A binder for the DUF86 domain-containing protein from Skermanella faces a mixed chemical problem. The site is largely helical, with isoleucines, leucines and valines lying close to charged and polar side chains. Covering the greasy groups releases water, but any polar group buried along with them needs a new partner.

Target sequence: MSPSDRLALGHIRDACGLIESFVGTLDATGFENDRRSISAVAYQMIIVGEATKRLSMVFRDQHGGINWRSIAGTLDVLVHDFQNLDVIILWRAATRHVPALGSAVAGMLEPVMPAAT

Starting minibinder, 93 residues: GIIKKAKRNGVTYPVRKKNGKYLVIADYIFKGEPKTLFLVLKEDENGEIKALQAFLESPSDPFPRVVREDEDEVKDVVKLSKKLVLEVIKEEQ

Predicted starting complex, target first:
């Protein structure tokens, strides 16, 4: 893992953590009516997308179990077409998919505890 | 916005309207795999229903992905969803 790949992963993990914090205990209706939370989550989603694009092809090939292109492509819509985005899609991504991504990335950044090898 | 549920071929499709746009959430099976398609649809100046955005959730993807409306996984559901939205619009008039 290159230093720039590690930096990008750190940005993804941190942004995912912020998204989880900004969602907090809101339900879907509460989120839809909370413009500050919507804006804060959307901004962090853009950060996730931009950081995903900075991952090297070598890194992405080594971690092909994650569809990095799909993540980047979805988050590009947030940048270029936010006015057409239904907030429920943002809510579903933030509550269902972001925690899984953040957890996977955190696992990639943690030191591997040596098994008896 | 308000989610209105509509029924097509025995499947209930939640439809909600917000800011002149319609979100359709469709659950279906494609090649044995459950899918959830999210469509943002709008009526254009000619009365045609256009897809502004399409996102597909599937168990094999870690994140919803952007899809084109003509992809095999989605095209029939997109067509049905446009018909549903057109019916909803006509009922409102």
């Amino acid at each position: 893992m290159s230093p720039s790949d590690r930096l990008a992963l750190g940005h993804i993990r941190d942004a995912c953590g912020l998204i989880e914090s900004f969602v907090g205990t809101l339900d879907a209706t509460g989120f839809e009516n909370d413009r500050r939370s919507i804006s804060a989550v959307a901004y962090q989603m853009i950060i996730v997308g931009e950081a995903t694009k900075r991952l090297s092809m070598v890194f992405r090939d080594q971690h092909g179990g994650i569809n990095w292109r799909s993540i980047a492509g979805t988050l590009d819509v947030l940048v270029h077409d936010f006015q057409n985005l239904d907030v429920i899609i943002l809510w579903r991504a933030a509550t269902r998919h972001v925690p899984a991504l953040g957890s996977a990335v955190a696992g990639m950044l943690e030191p591997v505890m040596p098994a008896a090898t | 916005g308000i989610i209105k549920k509509a029924k097509r071929n025995g499947v209930t499709y939640p439809v909600r309207k917000k800011n002149g746009k319609y979100l359709v959430i469709a659950d279906y099976i494609f090649k044995g795999e459950p899918k959830t398609l999210f469509l943002v649809l709008k009526e254009d100046e000619n009365g045609e229903i256009k897809a502004l955005q399409a996102f597909l959730e599937s168990p094999s993807d870690p994140f919803p992905r952007v899809v084109r409306e003509d992809e095999d996984e989605v095209k029939d559901v997109v067509k049905l969803s446009k018909k549903l939205v057109l019916e909803v619009i006509k009922e409102e008039q």

Nothing here is measured experimentally; both the structures and the effects on binding are computational predictions.

The starting binder meets the target with several strands and a loop that includes P62, F63 and P64. Each candidate is made from the best design so far, called the reference, and compared with it.

The mutation F63E is predicted to leave a far weaker binder. The loop's phenylalanine lies against target I71, T74, L75, A93, H97 and V98, whereas the glutamate version cannot be placed reliably on the target. Putting a charge into this largely nonpolar patch probably costs hydration with little in return.

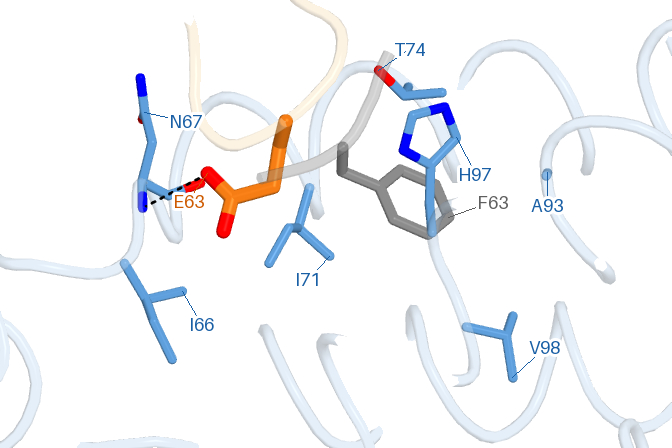
F63E near target I71, T74, A93, H97 and V98, with the old side chain in gray, the new one in orange and target residues in blue. Dashes in these pictures mark polar contacts in a single prediction; a bond that most other predictions lack is treated as absent in the text.

Next door, P64K likely disfavors complex formation. The proline rests on target H97 while its backbone hydrogen-bonds to target T74. With lysine, no dependable bound arrangement emerges, perhaps because the loop loses the restraint of the proline ring.

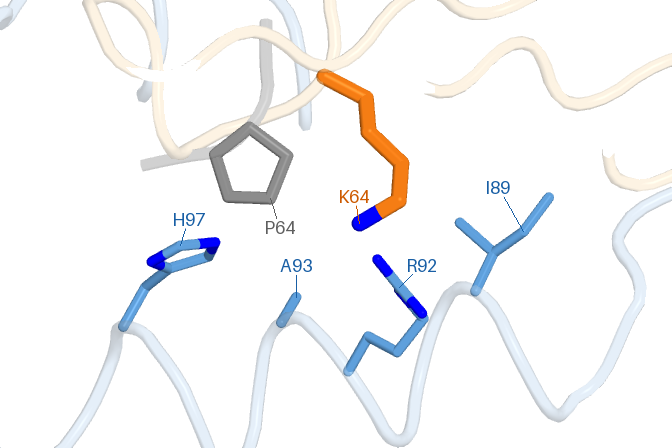
P64K beside target I89, R92, A93 and H97.

As a result of F63V, predicted affinity is lost. The binder's placement again becomes uncertain. Valine is nonpolar, but it is short and branches near the backbone, so it probably cannot span the patch that phenylalanine covers.

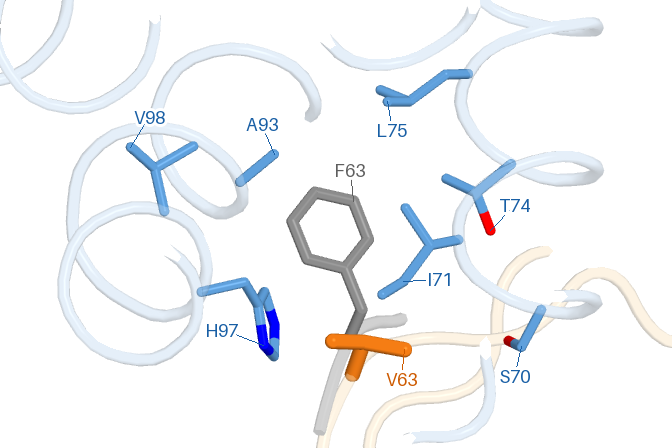
F63V with target I71, T74, L75 and H97.

P62I, in the same loop, makes a far stronger binder in the prediction. Proline touches only target I66; isoleucine keeps that contact, reaches target A100 and L101, and forms a backbone hydrogen bond to target H97. Elsewhere, binder R16 settles against target D86, and binder K21 loses its hydrogen bond to the backbone of target Q83. Wider nonpolar coverage plausibly explains the gain, and this candidate becomes the reference.

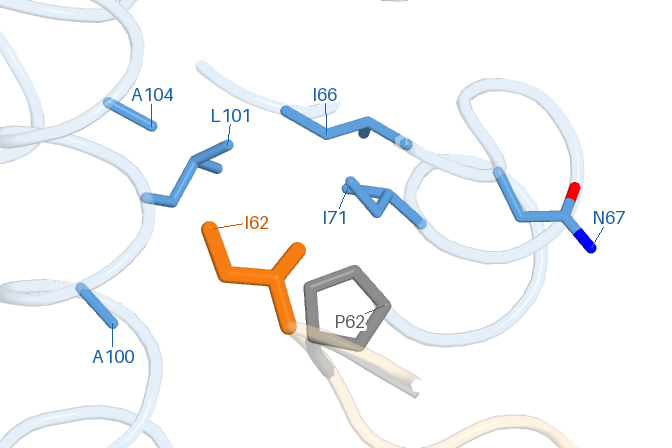
P62I with target I66, A100, L101 and A104.

V88I, in the binder's helix, likely leaves complex formation about unaffected. Neither valine nor isoleucine keeps a contact with the target here, and the mutation is not retained.

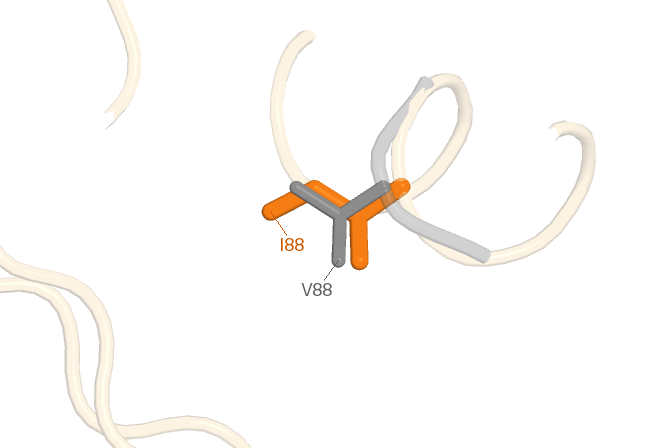
V88I on the binder, with no target residue near enough to draw.

With F38L, on the fourth strand, predicted affinity is gained. In the reference the phenylalanine touches only target R92, while leucine lies against both I89 and R92. Binder L23 also picks up target I88. The smaller, nonplanar side chain may let the strands fit this helix more closely. F38L joins P62I in the reference.

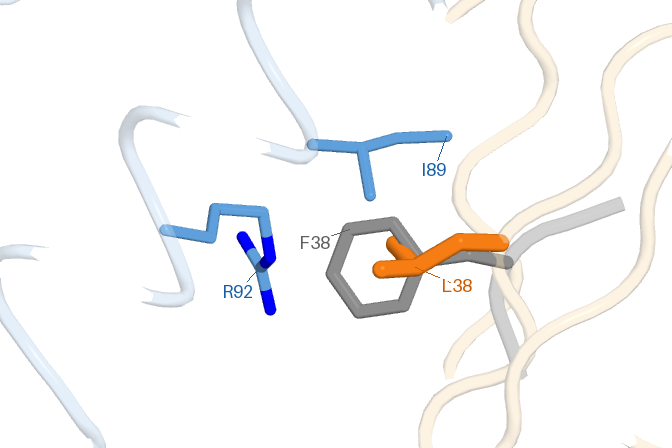
F38L next to target I89 and R92.

L23N, on the third strand, is expected to leave a weaker binder. Leucine covers target D86, I88 and I89, but asparagine retains only D86, and binder Q53 loses its hydrogen bond to the backbone of target D81. Although similar in size to leucine, a polar amide seems a poor partner for the isoleucines.

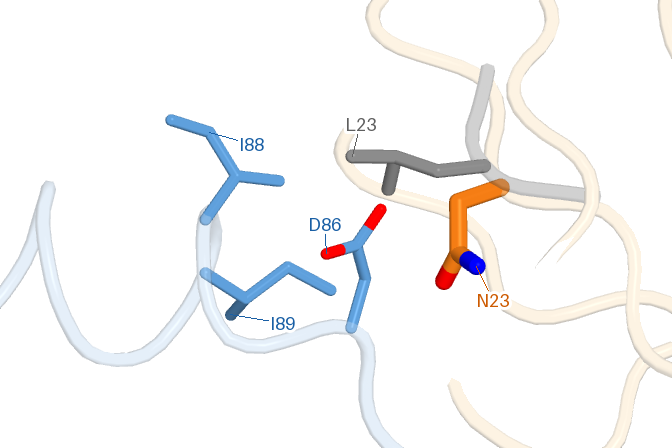
L23N facing target D86, I88 and I89.

Together, L38F, Q53M and E57M likely disfavor complex formation by a wide margin. On the binder's fifth strand, Q53 hydrogen-bonds to the side chain and backbone of target D81, and E57 forms a salt bridge with target R92. The methionines still touch these partners but can make neither kind of bond. The restored F38 adds target I88, and binder D27 pairs with R92, while binder K18 loses its salt bridge to target E32. The new contacts apparently cannot repay the lost polar ones, though the blame cannot be assigned to a single mutation.

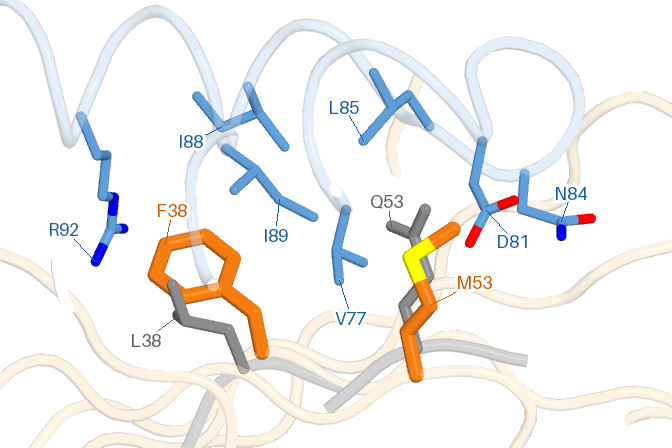
Q53M and L38F among target V77, D81, N84, I88, I89 and R92.

As a result of R16L, K18A and I25V, computed affinity falls. On the second strand, R16 forms salt bridges with target E32 and D86, and K18 also pairs with E32. Their replacements offer only packing, L16 on target I88 and A18 on target N84 and L85. Binder V25 merely grazes target R92, where isoleucine had rested. Lost charge pairing is a reasonable explanation, but these mutations are not tested separately.

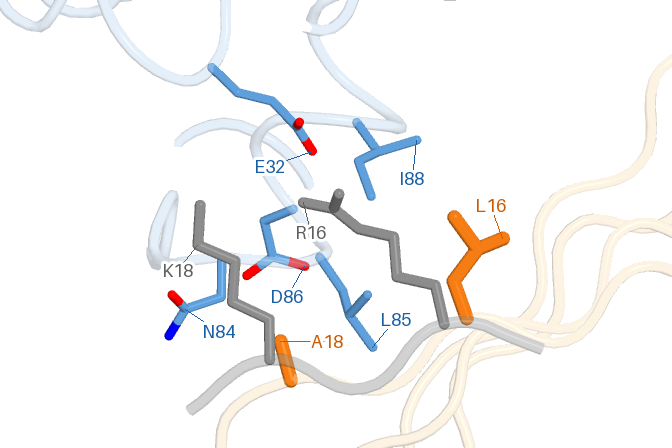
R16L and K18A with target E32, N84, L85, D86 and I88.

F63M leaves an about equally good binder, as modelled. Methionine keeps target T74 and H97 but gives up the ring's contacts with I71 and L75. The contacts alone do not explain this tolerance; a long, flexible nonpolar chain may still shield enough of the patch. The reference keeps F63.

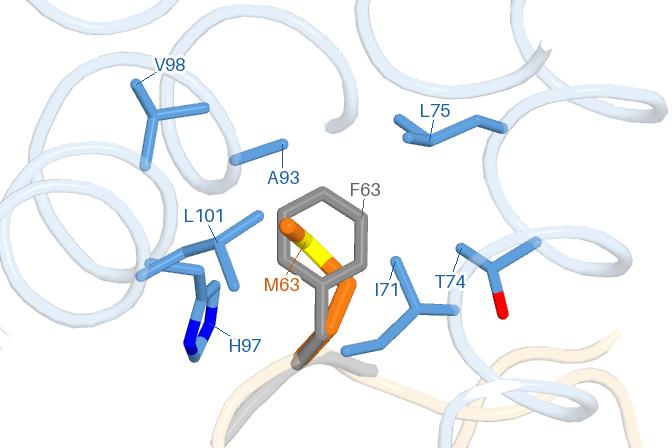
F63M amid target I71, T74, L75, H97 and L101.

L52V, on the fifth strand, likely makes little difference to complex formation. Both side chains touch target N84, suggesting that leucine's extra length is unnecessary for this contact. L52 stays.

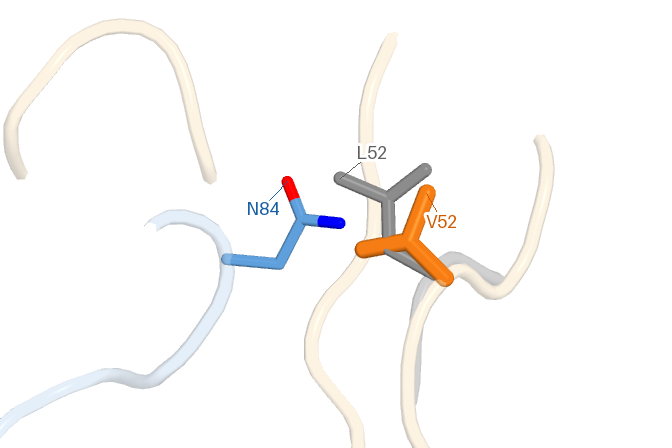
L52V beside target N84.

With P64G, a great deal of predicted affinity is lost. Proline's packing on target H97 and backbone hydrogen bond to target T74 give way to a backbone hydrogen bond to H97. Binder F55 gains contact with H97, but binder R16, K21 and L23 lose target I88, N84 and I89, respectively. Glycine allows many more backbone conformations, so, as with lysine, a less organized loop may be the cause.

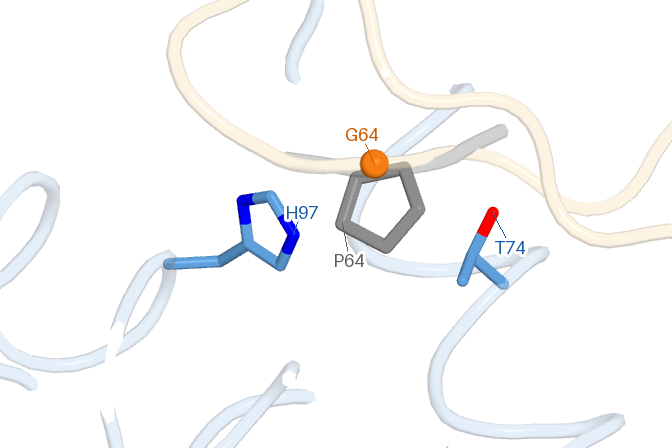
P64G with target T74 and H97.

The candidate combining K21R, F55W and R65F is predicted to be a weaker binder. R21 hydrogen-bonds to target N84 and the backbone of Q83, where lysine only touched N84. W55 covers the same target residues as phenylalanine (T74, V77, L85 and I89), and F65 lies on target S70, which arginine only brushed. However, binder V66 loses both its packing and its backbone hydrogen bond with target T74. The new rings may displace the loop, although their separate effects are unknown.

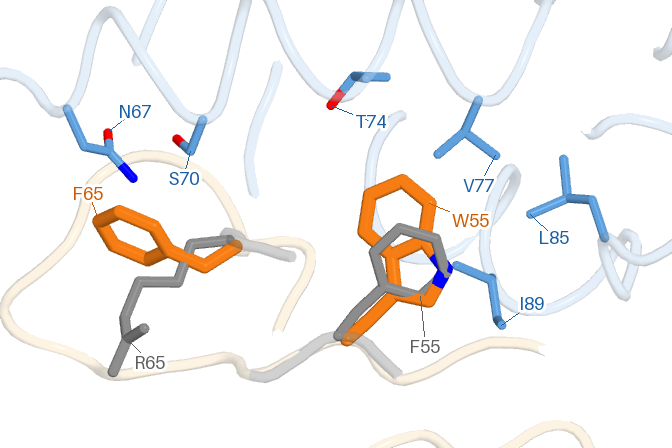
F55W and R65F near target S70, T74, V77, L85 and I89.

L23I likely disfavors complex formation. Isoleucine holds target D86 and I89 but misses I88, and binder Q53 loses its contact with target N84 and its bond to the D81 backbone. Asparagine here also lost I88 and that bond, which suggests that leucine's shape matters as well as its nonpolar character.

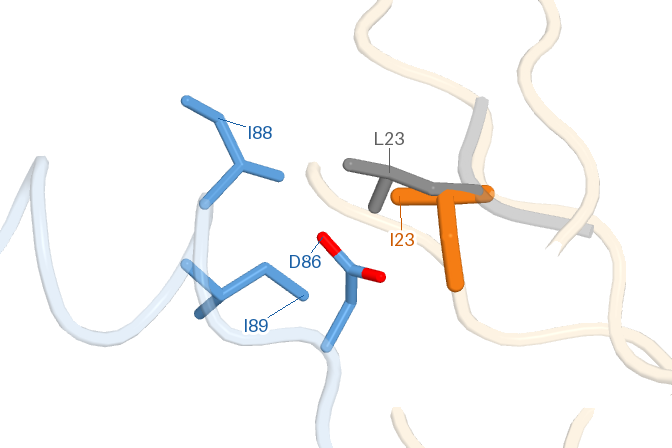
L23I opposite target D86, I88 and I89.

As a result of F63N, modelled affinity is lost. Of the ring's target partners I71, T74, L75 and H97, asparagine keeps only I71, and the backbone of binder V66 no longer bonds to T74. Taken with glutamate, valine and methionine, this suggests that the position needs both reach and nonpolar character.

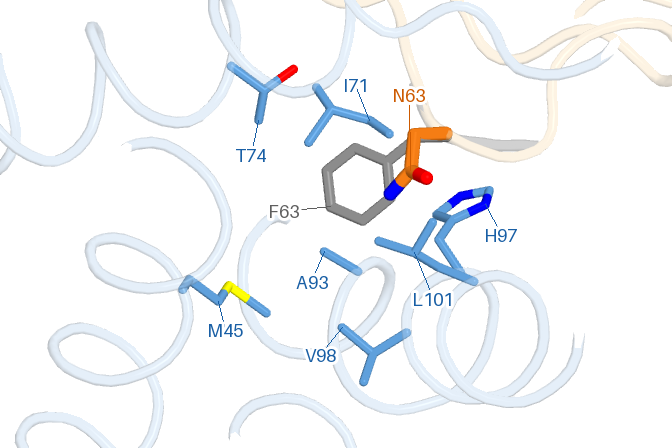
F63N with target I71, T74, H97 and L101.

Y13M, S81A and V88I together are predicted to leave a stronger binder. Position 13 is on the binder's second strand and the others are in its helix; none holds a lasting target contact before or after, so the contacts do not explain the gain. Alanine's preference for helices might steady the fold, but that is conjecture. V88I alone made little difference in an earlier reference, and no single mutation can be credited. All three are carried forward.

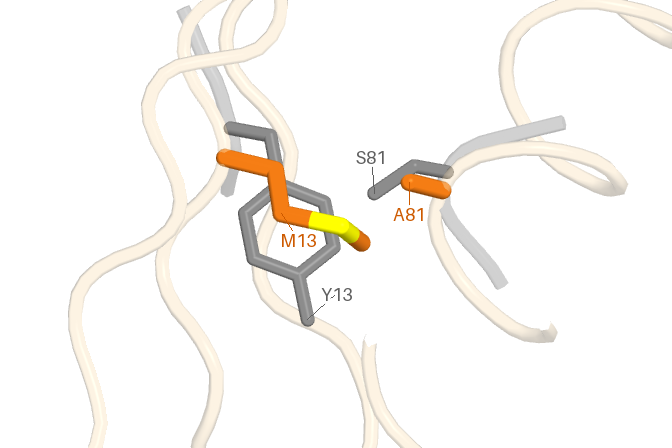
Y13M and S81A on the binder, with no target residue close enough to show.

This candidate is the best overall. It carries Y13M, F38L, P62I, S81A and V88I, has a confidently modelled interface, and is predicted to bind far better than the start.

Final sequence: GIIKKAKRNGVTMPVRKKNGKYLVIADYIFKGEPKTLLLVLKEDENGEIKALQAFLESPSDIFPRVVREDEDEVKDVVKLAKKLVLEIIKEEQ

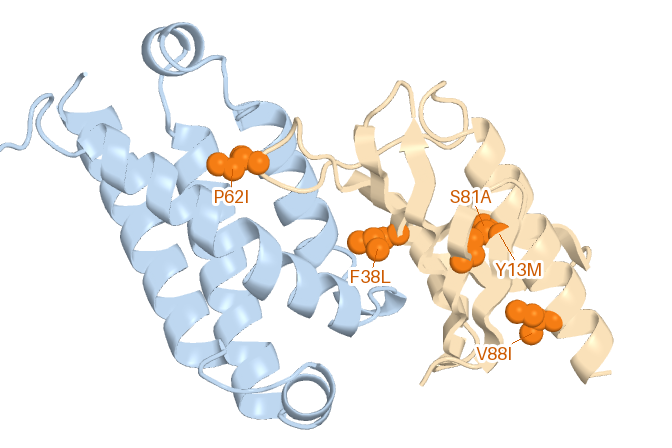
The whole final complex, with the target in pale blue, the binder in pale orange and side chains that differ from the start as orange spheres.

For this target, the predictions favor a binder loop that covers the nonpolar patch: isoleucine at 62 against target I66, A100 and L101, phenylalanine or methionine at 63, and proline at 64, with the backbones of P64 and V66 bonded to target T74. On the strands, they favor leucines at 23 and 38 against target I88, I89 and R92, with F55 retained, while 52 accepts leucine or valine.

On the less direct evidence of combined mutations, they also favor keeping polar partners: binder R16 and K18 for target E32 and D86, binder Q53 for target D81, and binder E57 for target R92. They disfavor acidic or short side chains at 63, glycine or lysine at 64, asparagine or isoleucine at 23, and trading salt bridges and hydrogen bonds for nonpolar contact alone.